# Designing a nanobody against a thioredoxin domain-containing protein

The target was a thioredoxin domain-containing protein from Pseudomonadota, possibly one domain of a larger protein. The binder was a nanobody (VHH) of 116 residues.

Target sequence: MSQFDLHHRIAEDPAPTLVFFTSPACAACRHLKLVLREVQARHPDWRIYEIDAEQEGGLVREFEVFHLPALFLFSDGNYHRALDCEARVEAIERAIEEALQLPPEEAP

Starting nanobody: QVQLVESGGGLVQPGGRLRLSCAASGFKFPVFTMQWYRQSPGTERELVAAITADGDLTDYGDSVKGRFTISRDNAKTTVYLEMNSLKPEDTATYYCSAIRLGRSYWGRGTQVTVSS

This is the structural model for those sequences.
């Protein structure tokens, strides 16, 4: 998913949207993928997009990603917050739900 | 404060060329996708061209592909649109846009008129 594709999808969809950055060499990222597949199954109304940090230098620059995996939440087509939570289904669900109760943070 | 200021518009004959510039200030320009949109009276805004933050990818509307070229100079915080082989249907107000993390900024536009 390119920088153009992501902007378009976020702009057109008010649903809670999780964007996460990974690489093939990142073991924690592979585990997170499996967890997020289950989160998506439980929440078909959420959007979950994976960005390959090795392929998408424009997005890595845009999000100023320094560490992998990295997770970012959007709501109503706007940046909401970076997420820092355990890679577990319930932990991610709680982090998203709690973040949506808070005002959006200023983008980095 | 954020500013996007377009310039370089004007009246040109069919087959002519123009170069639009968009000077940006008040934001972290190198991390933004930059875009050109255009709009004629009675129509919706349409994407003309886009360029990624790192400059590695560009995209164009079908009607301008092969005739228009987008570029950026991050040191000058400026994005350009080189327009060649201009046609009457290219007549529109051209807007510079910057987008990052779902948020977009817009310039006020510059008029391009292609007429004999």
């Amino acid at each position: 998913m390119s920088q153009f594709d992501l902007h378009h999808r976020i702009a057109e969809d008010p649903a809670p949207t999780l964007v996460f950055f990974t690489s093939p060499a990142c073991a924690a990222c592979r585990h997170l993928k499996l967890v997020l597949r289950e989160v998506q199954a439980r929440h078909p109304d959420w959007r979950i997009y994976e960005i390959d940090a090795e392929q998408e230098g424009g997005l890595v620059r845009e999000f100023e990603v320094f560490h992998l995996p990295a997770l970012f939440l959007f709501s109503d087509g706007n940046y909401h917050r970076a997420l820092d939570c355990e890679a577990r289904v319930e932990a991610i669900e709680r982090a998203i739900e709690e973040a949506l109760q808070l005002p959006p943070e200023e983008a980095p | 404060q954020v500013q996007l200021v377009e310039s370089g518009g004007g009246l040109v004959q069919p087959g002519g060329r123009l170069r639009l510039s968009c000077a940006a200030s008040g934001f972290k320009f190198p991390v933004f996708t930059m875009q050109w949109y255009r709009q004629s009276p009675g129509t919706e805004r349409e994407l003309v061209a886009a360029i990624t933050a790192d400059g590695d990818l560009t995209d164009y509307g079908d009607s301008v592909k092969g005739r228009f070229t987008i570029s950026r100079d991050n040191a000058k915080t400026t994005v350009y649109l080189e327009m060649n082989s201009l046609k009457p249907e290219d007549t529109a107000t051209y807007y510079c846009s910057a987008i990052r993390l779902g948020r977009s900024y817009w310039g006020r536009g510059t008029q391009v008129t292609v007429s004999s």

The site combined the target's N-terminal residues Q3, F4, H7 and H8 with a partly helical stretch from Q55 to E64, the strand residues F74 and Y79, and the C-terminal A107 and P108. Numbering is sequential along each chain and follows no antibody scheme.

All structures and outcomes here were computed predictions, untested by experiment. Each candidate was made from the working design, meaning the best so far, and compared with it. The starting nanobody could not be placed on the target with confidence.

1. Carrying P30R in CDR1 and A50V in CDR2, the binder was predicted to bind worse than the starting design. Neither version had a reliable pose, so contacts could not explain the decline or assign it to either substitution. Both were dropped.

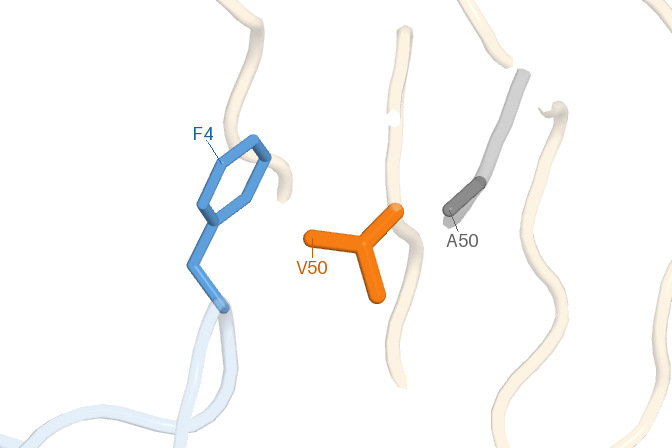
A50V is shown near target F4, with the old side chain gray, the new one orange and the target blue. The close-ups each come from a single predicted structure, whose polar contacts are dashed; some don't hold up in repeat predictions, and the text doesn't count them.

2. What P30W did to predicted binding was leave it about as it was. Exchanging the small, rigid proline in CDR1 for a large aromatic side chain left the nanobody's placement uncertain, and proline stayed.

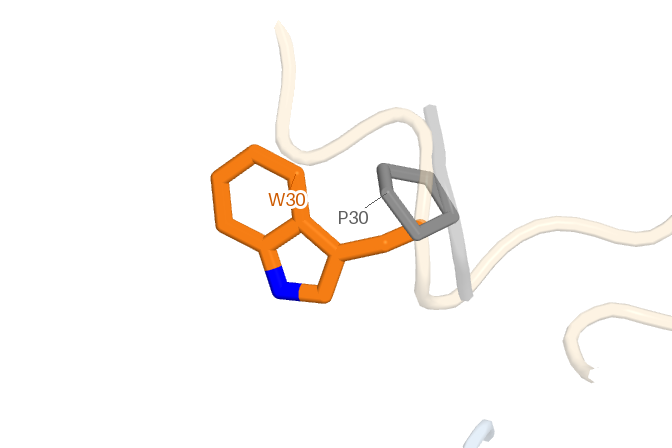
P30W is shown with no target residue close enough to be drawn.

3. Following T33L in CDR1, the binder was expected to bind far more tightly. A confident pose emerged, with L33 resting against target Q3 and F4. Threonine is short and polar, whereas leucine reaches farther with a nonpolar tip, which probably suited the phenylalanine ring and the methylene groups of the glutamine. This candidate became the working design.

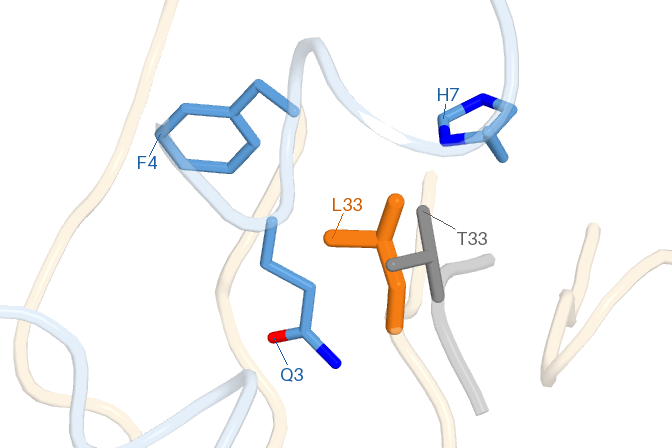
T33L is shown with target Q3, F4 and H7.

4. Carrying I99M and L101A in CDR3, the binder was predicted to bind far worse. I99 had lain against target H7. L101 had made a backbone hydrogen bond to target E62 and nestled among E62, F63, Y79, A107 and P108. The candidate had no dependable pose and was discarded. Alanine plausibly left that partly aromatic pocket unfilled, although the flexible methionine may also have contributed.

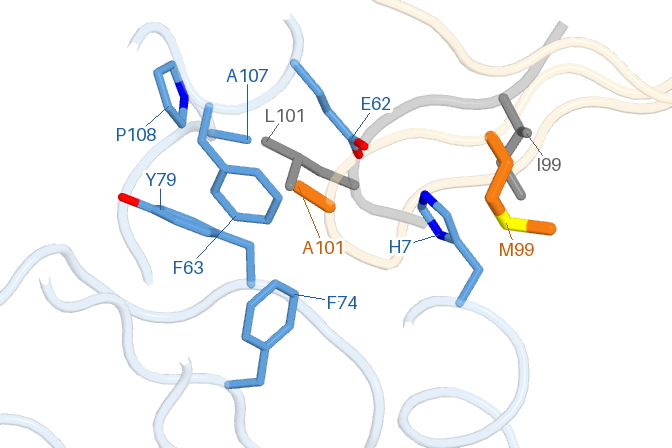
I99M and L101A are shown with target residues including H7, E62, F63 and Y79.

5. What P30S did to modelled binding was weaken it greatly. Proline and serine alike only grazed target R61, so the contacts did not explain the loss. Proline restricts the backbone and may have helped shape CDR1 in this pose. It was retained.

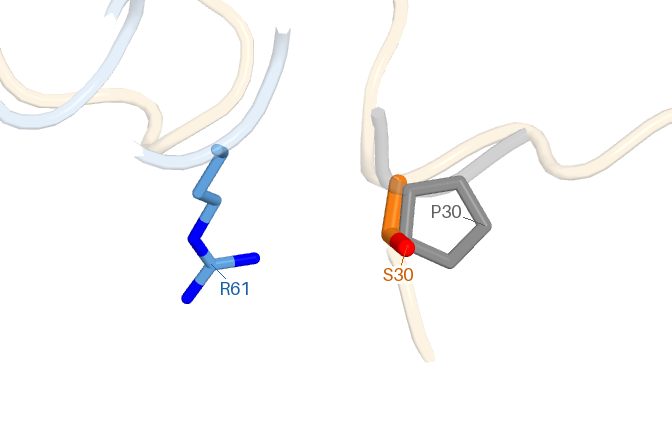
P30S is shown beside target R61.

6. Following F32Y in CDR1, the binder was expected to bind less tightly. Either ring made only glancing contact with target Q3, leaving no clear reason at the interface why an added hydroxyl should be costly. The working design kept F32.

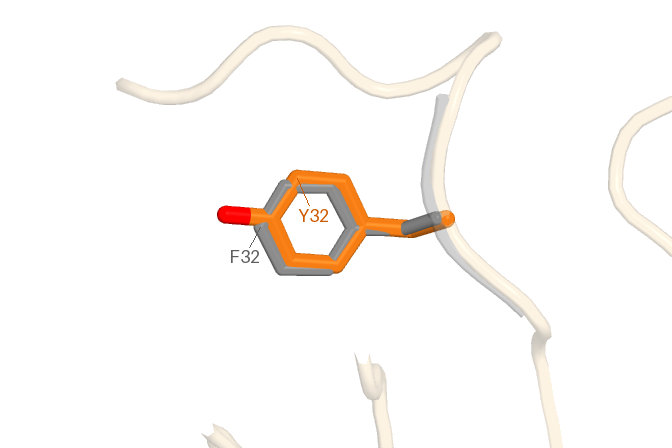
F32Y is shown without target residues, none being near enough to draw.

7. With V31L in CDR1 and T52F in CDR2, the binder was predicted to bind far worse. V31 had leaned on target R61 and E64, and T52 on target Q3 and F4, but the candidate could no longer be placed reliably. A phenyl ring may have been too large for the space threonine occupied, though this pair alone could not separate the two effects. Neither was kept.

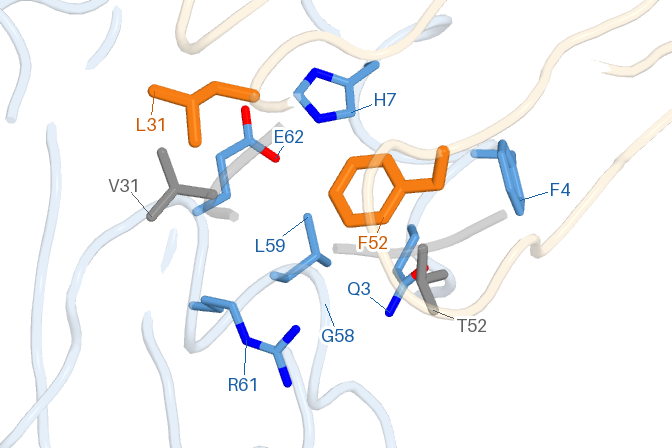
V31L and T52F are shown with target residues including Q3, F4, R61 and E62.

8. What K28R and A53F did to computed binding was weaken it sharply. In CDR1, K28 had formed a salt bridge with target E64. In CDR2, A53 had sat against target G58 and R61, its backbone hydrogen-bonded to Q3. The pose became uncertain, and the pair was rejected. Since arginine preserved the positive charge, crowding of the target helix by phenylalanine seemed the likelier cause, but it was not tested alone.

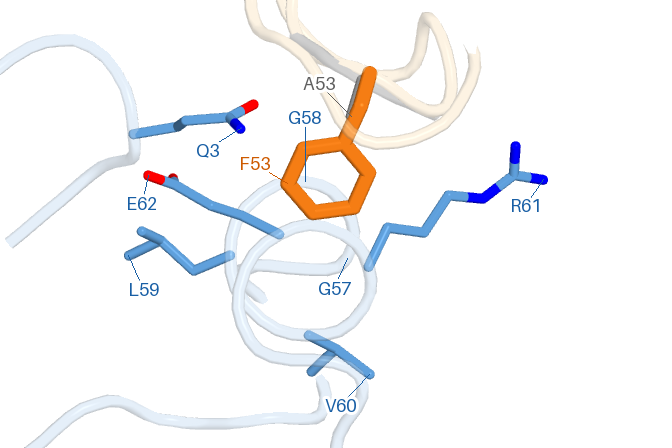
A53F is laid onto the earlier design's pose, with target residues including Q3, G58 and R61.

9. Following R100K in CDR3, the binder was expected to bind far less tightly. R100 had lain along target E62 and hydrogen-bonded to the backbone of E62 and P108, whereas lysine gave no trustworthy pose. Both are positive, so charge alone was apparently insufficient. Arginine's flat guanidinium group can donate hydrogen bonds across a wider span than lysine's amine. R100 stayed.

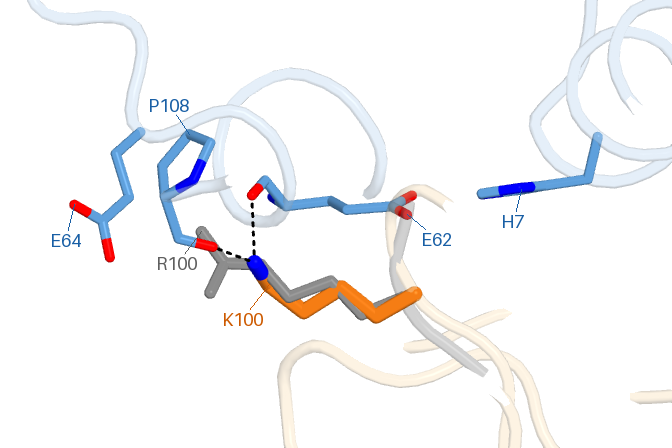
R100K is shown with target H7, E62, E64 and P108.

10. Carrying D54N and L57K in CDR2, the binder was predicted to bind better than the working design. Like the aspartate, N54 touched target G57 and R61 and hydrogen-bonded to the G58 backbone, though it no longer packed against G58. K57 preserved leucine's contact with target F4 while adding a hydrogen bond to the Q55 backbone and a salt bridge with E56. Lysine can offer its carbon chain to a ring and its charged tip to polar partners, and both substitutions made the loop more positive beside an acidic residue. Their separate contributions were unknown, and both were carried forward.

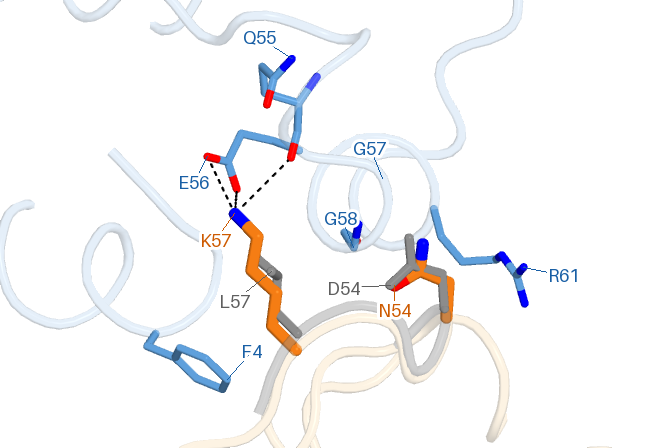
D54N and L57K are shown with target F4, Q55, E56, G57, G58 and R61.

11. What the reversion L33T did to predicted binding was weaken it greatly. Leucine had rested on target Q3 and F4. Threonine hydrogen-bonded to Q3 and touched F4 and H7, while binder K57 lost its contact with F4. The new hydrogen bond apparently could not replace leucine's nonpolar fit, in agreement with candidate 3, and L33 remained.

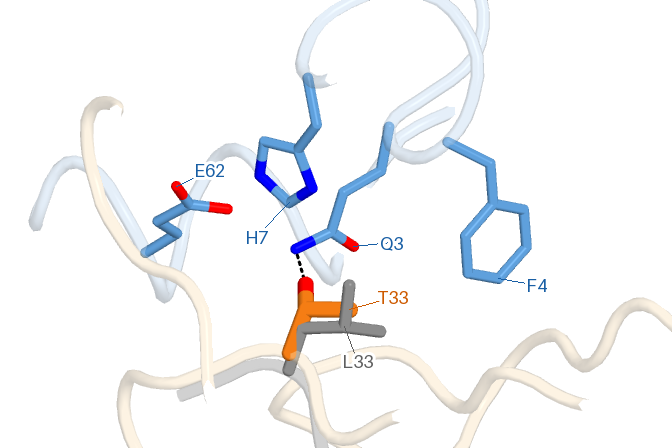
L33T is shown with target Q3, F4, H7 and E62.

12. Following A53V in CDR2, the binder was expected to bind less tightly. Valine kept the backbone hydrogen bond to target Q3 and the contact with R61, and added packing against Q3 and G58. Its neighbors changed too: binder N54 gained a hydrogen bond to target R61 but lost its G57 contact and its bond to the G58 backbone, and binder K57 came away from target F4. The extra bulk probably displaced the loop, so that a local gain cost more elsewhere. Alanine was kept.

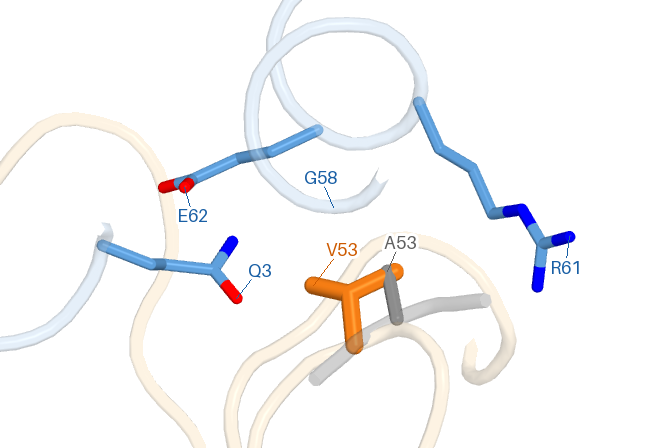
A53V is shown with target Q3, G58, R61 and E62.

13. Carrying R100Y, the binder was predicted to bind far worse. In the working design, this CDR3 arginine now formed a salt bridge with target E64 as well as its hydrogen bonds to the E62 and P108 backbone. Tyrosine lay against E62 and A107 but made none of those polar links. Elsewhere, binder L33 gained contact with target H7, and binder A53 and N54 with target G58, while binder V31 lost target E64 and binder K57 lost its bond to target Q55. Added packing seemingly could not make up for the missing polar interactions, and the candidate was set aside.

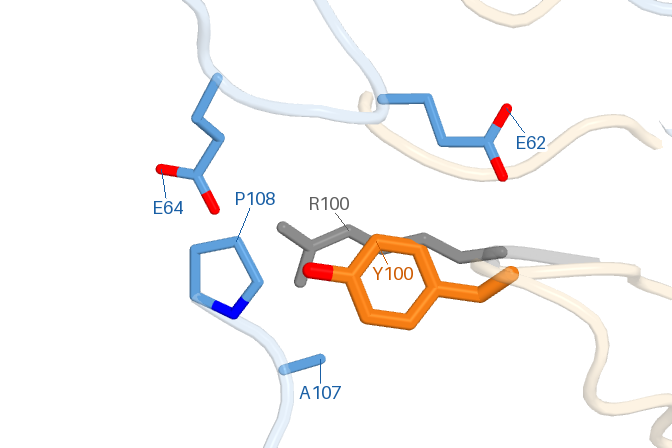
R100Y is shown with target E62, E64, A107 and P108.

14. What V31L alone did to modelled binding was strengthen it. Leucine met the same target residues as valine, R61 and E64, while binder K28 lost its salt bridge with E64 and binder L101 its contact with target P108. These contacts did not account for the gain, though the longer side chain may have fitted better against the carbon stems of R61 and E64. The result also pointed to T52F as the likelier problem in candidate 7, although the background had since changed. V31L joined the working design.

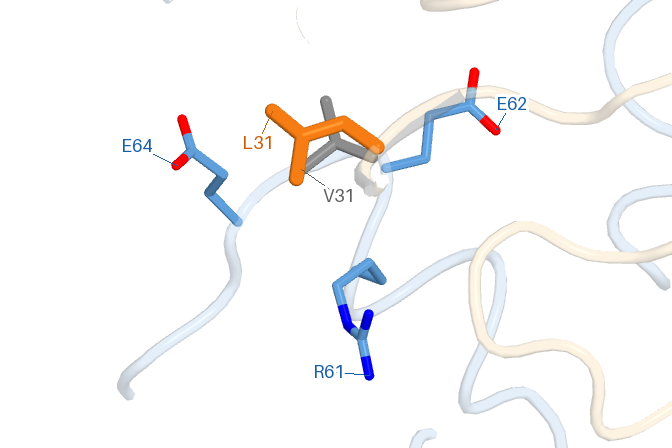
V31L is shown with target R61, E62 and E64.

15. Following L33I and A50V, the binder was expected to bind far less tightly. L33 in CDR1 had contacted target Q3 and F4, and A50 in CDR2 had also met F4. With both replaced, no convincing pose remained. Isoleucine and valine branch close to the backbone, and either might have disturbed the fit around that ring. The pair was dropped.

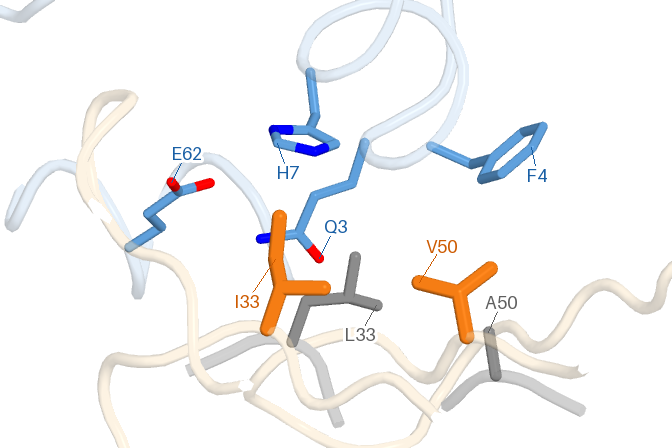
L33I and A50V are shown with target Q3, F4, H7 and E62.

16. Carrying R100L in CDR3, the binder was predicted to bind far worse. Its placement became uncertain. A leucine side chain can supply neither the hydrogen bonds to the target's E62 and P108 backbone nor the salt bridge with E64. Together with the lysine and tyrosine results, this suggested that the position needed arginine's combination of reach, charge and hydrogen-bond geometry. R100 was retained.

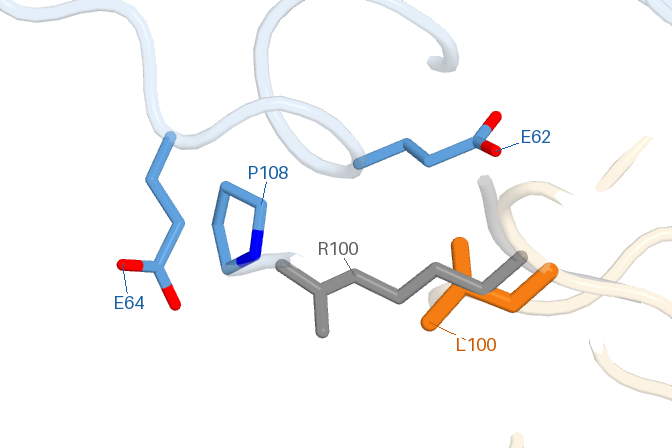
R100L is shown with target E62, E64 and P108.

17. What L33I in CDR1 and T58W in CDR2 did to computed binding was weaken it severely. I33 still met target Q3 and F4, and W58, like threonine, merely brushed F4. However, binder K57 lost both its F4 contact and its hydrogen bond to the target's Q55 backbone. Either the altered branching at 33 or the bulky neighbor at 58 could have shifted it, and neither substitution was adopted.

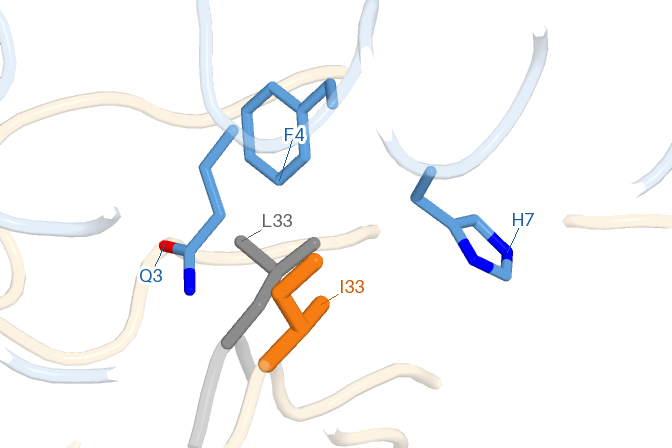
L33I is shown with target Q3, F4 and H7.

18. Following I99Q in CDR3, the binder was expected to bind less tightly. Both side chains rested on target H7, so no lost contact explained the decline. Nonpolar isoleucine may have covered the histidine ring better than the polar, more flexible glutamine. I99 stayed.

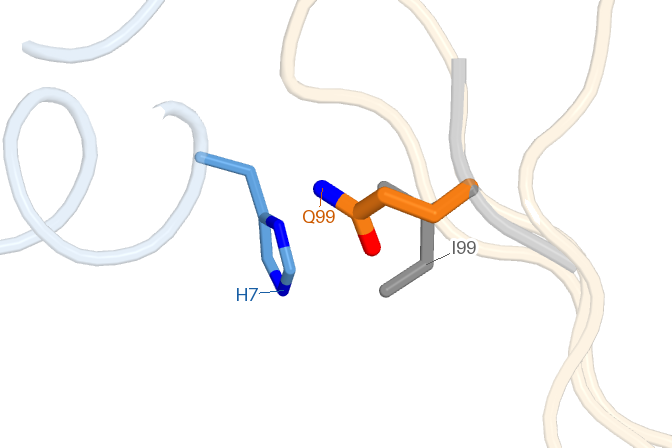
I99Q is shown beside target H7.

The best design overall was candidate 14, carrying V31L, T33L, D54N and L57K. It had a confidently modelled interface and was predicted to bind far better than the starting nanobody.

Final sequence: QVQLVESGGGLVQPGGRLRLSCAASGFKFPLFLMQWYRQSPGTERELVAAITANGDKTDYGDSVKGRFTISRDNAKTTVYLEMNSLKPEDTATYYCSAIRLGRSYWGRGTQVTVSS

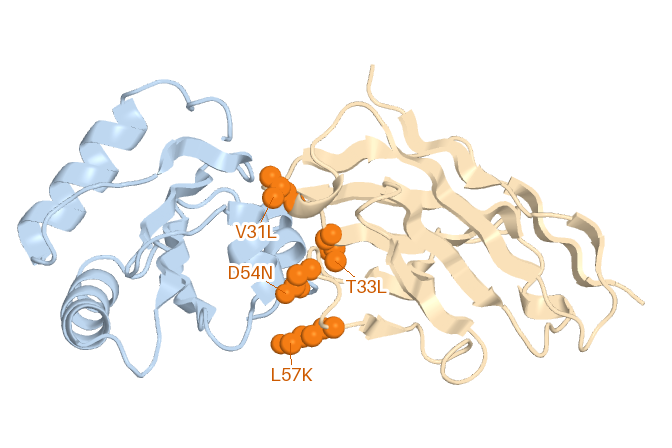
The whole final complex is shown with the target pale blue, the binder pale orange and the side chains that differ from the start as orange spheres.

At the target's N-terminal patch, the predictions favored closely fitted, mostly nonpolar side chains. Leucine at binder position 33, against target Q3 and F4, had the clearest support, since introducing it and reverting it each had a large effect. Binder A50, T52, K57 and D59 also surrounded F4, and isoleucine was preferred to glutamine at 99, against target H7.

Along the target's Q55 to E64 stretch, the predictions favored leucine at binder position 31, a small alanine at 53, and the pairing of neutral N54 with positive K57, which reached target E56. In CDR3, they favored arginine at 100, linking the target backbone and E64, over every replacement tried. Binder L101 occupied the pocket by target F63 and Y79, though its contribution was never isolated.

The predictions argued against replacing R100, enlarging A53 or returning to threonine at 33, and against P30S and F32Y despite their marginal contact with the target. Isoleucine at 33, alanine at 101 and larger residues at 50, 52 or 58 also warranted caution, although each was seen only alongside another substitution.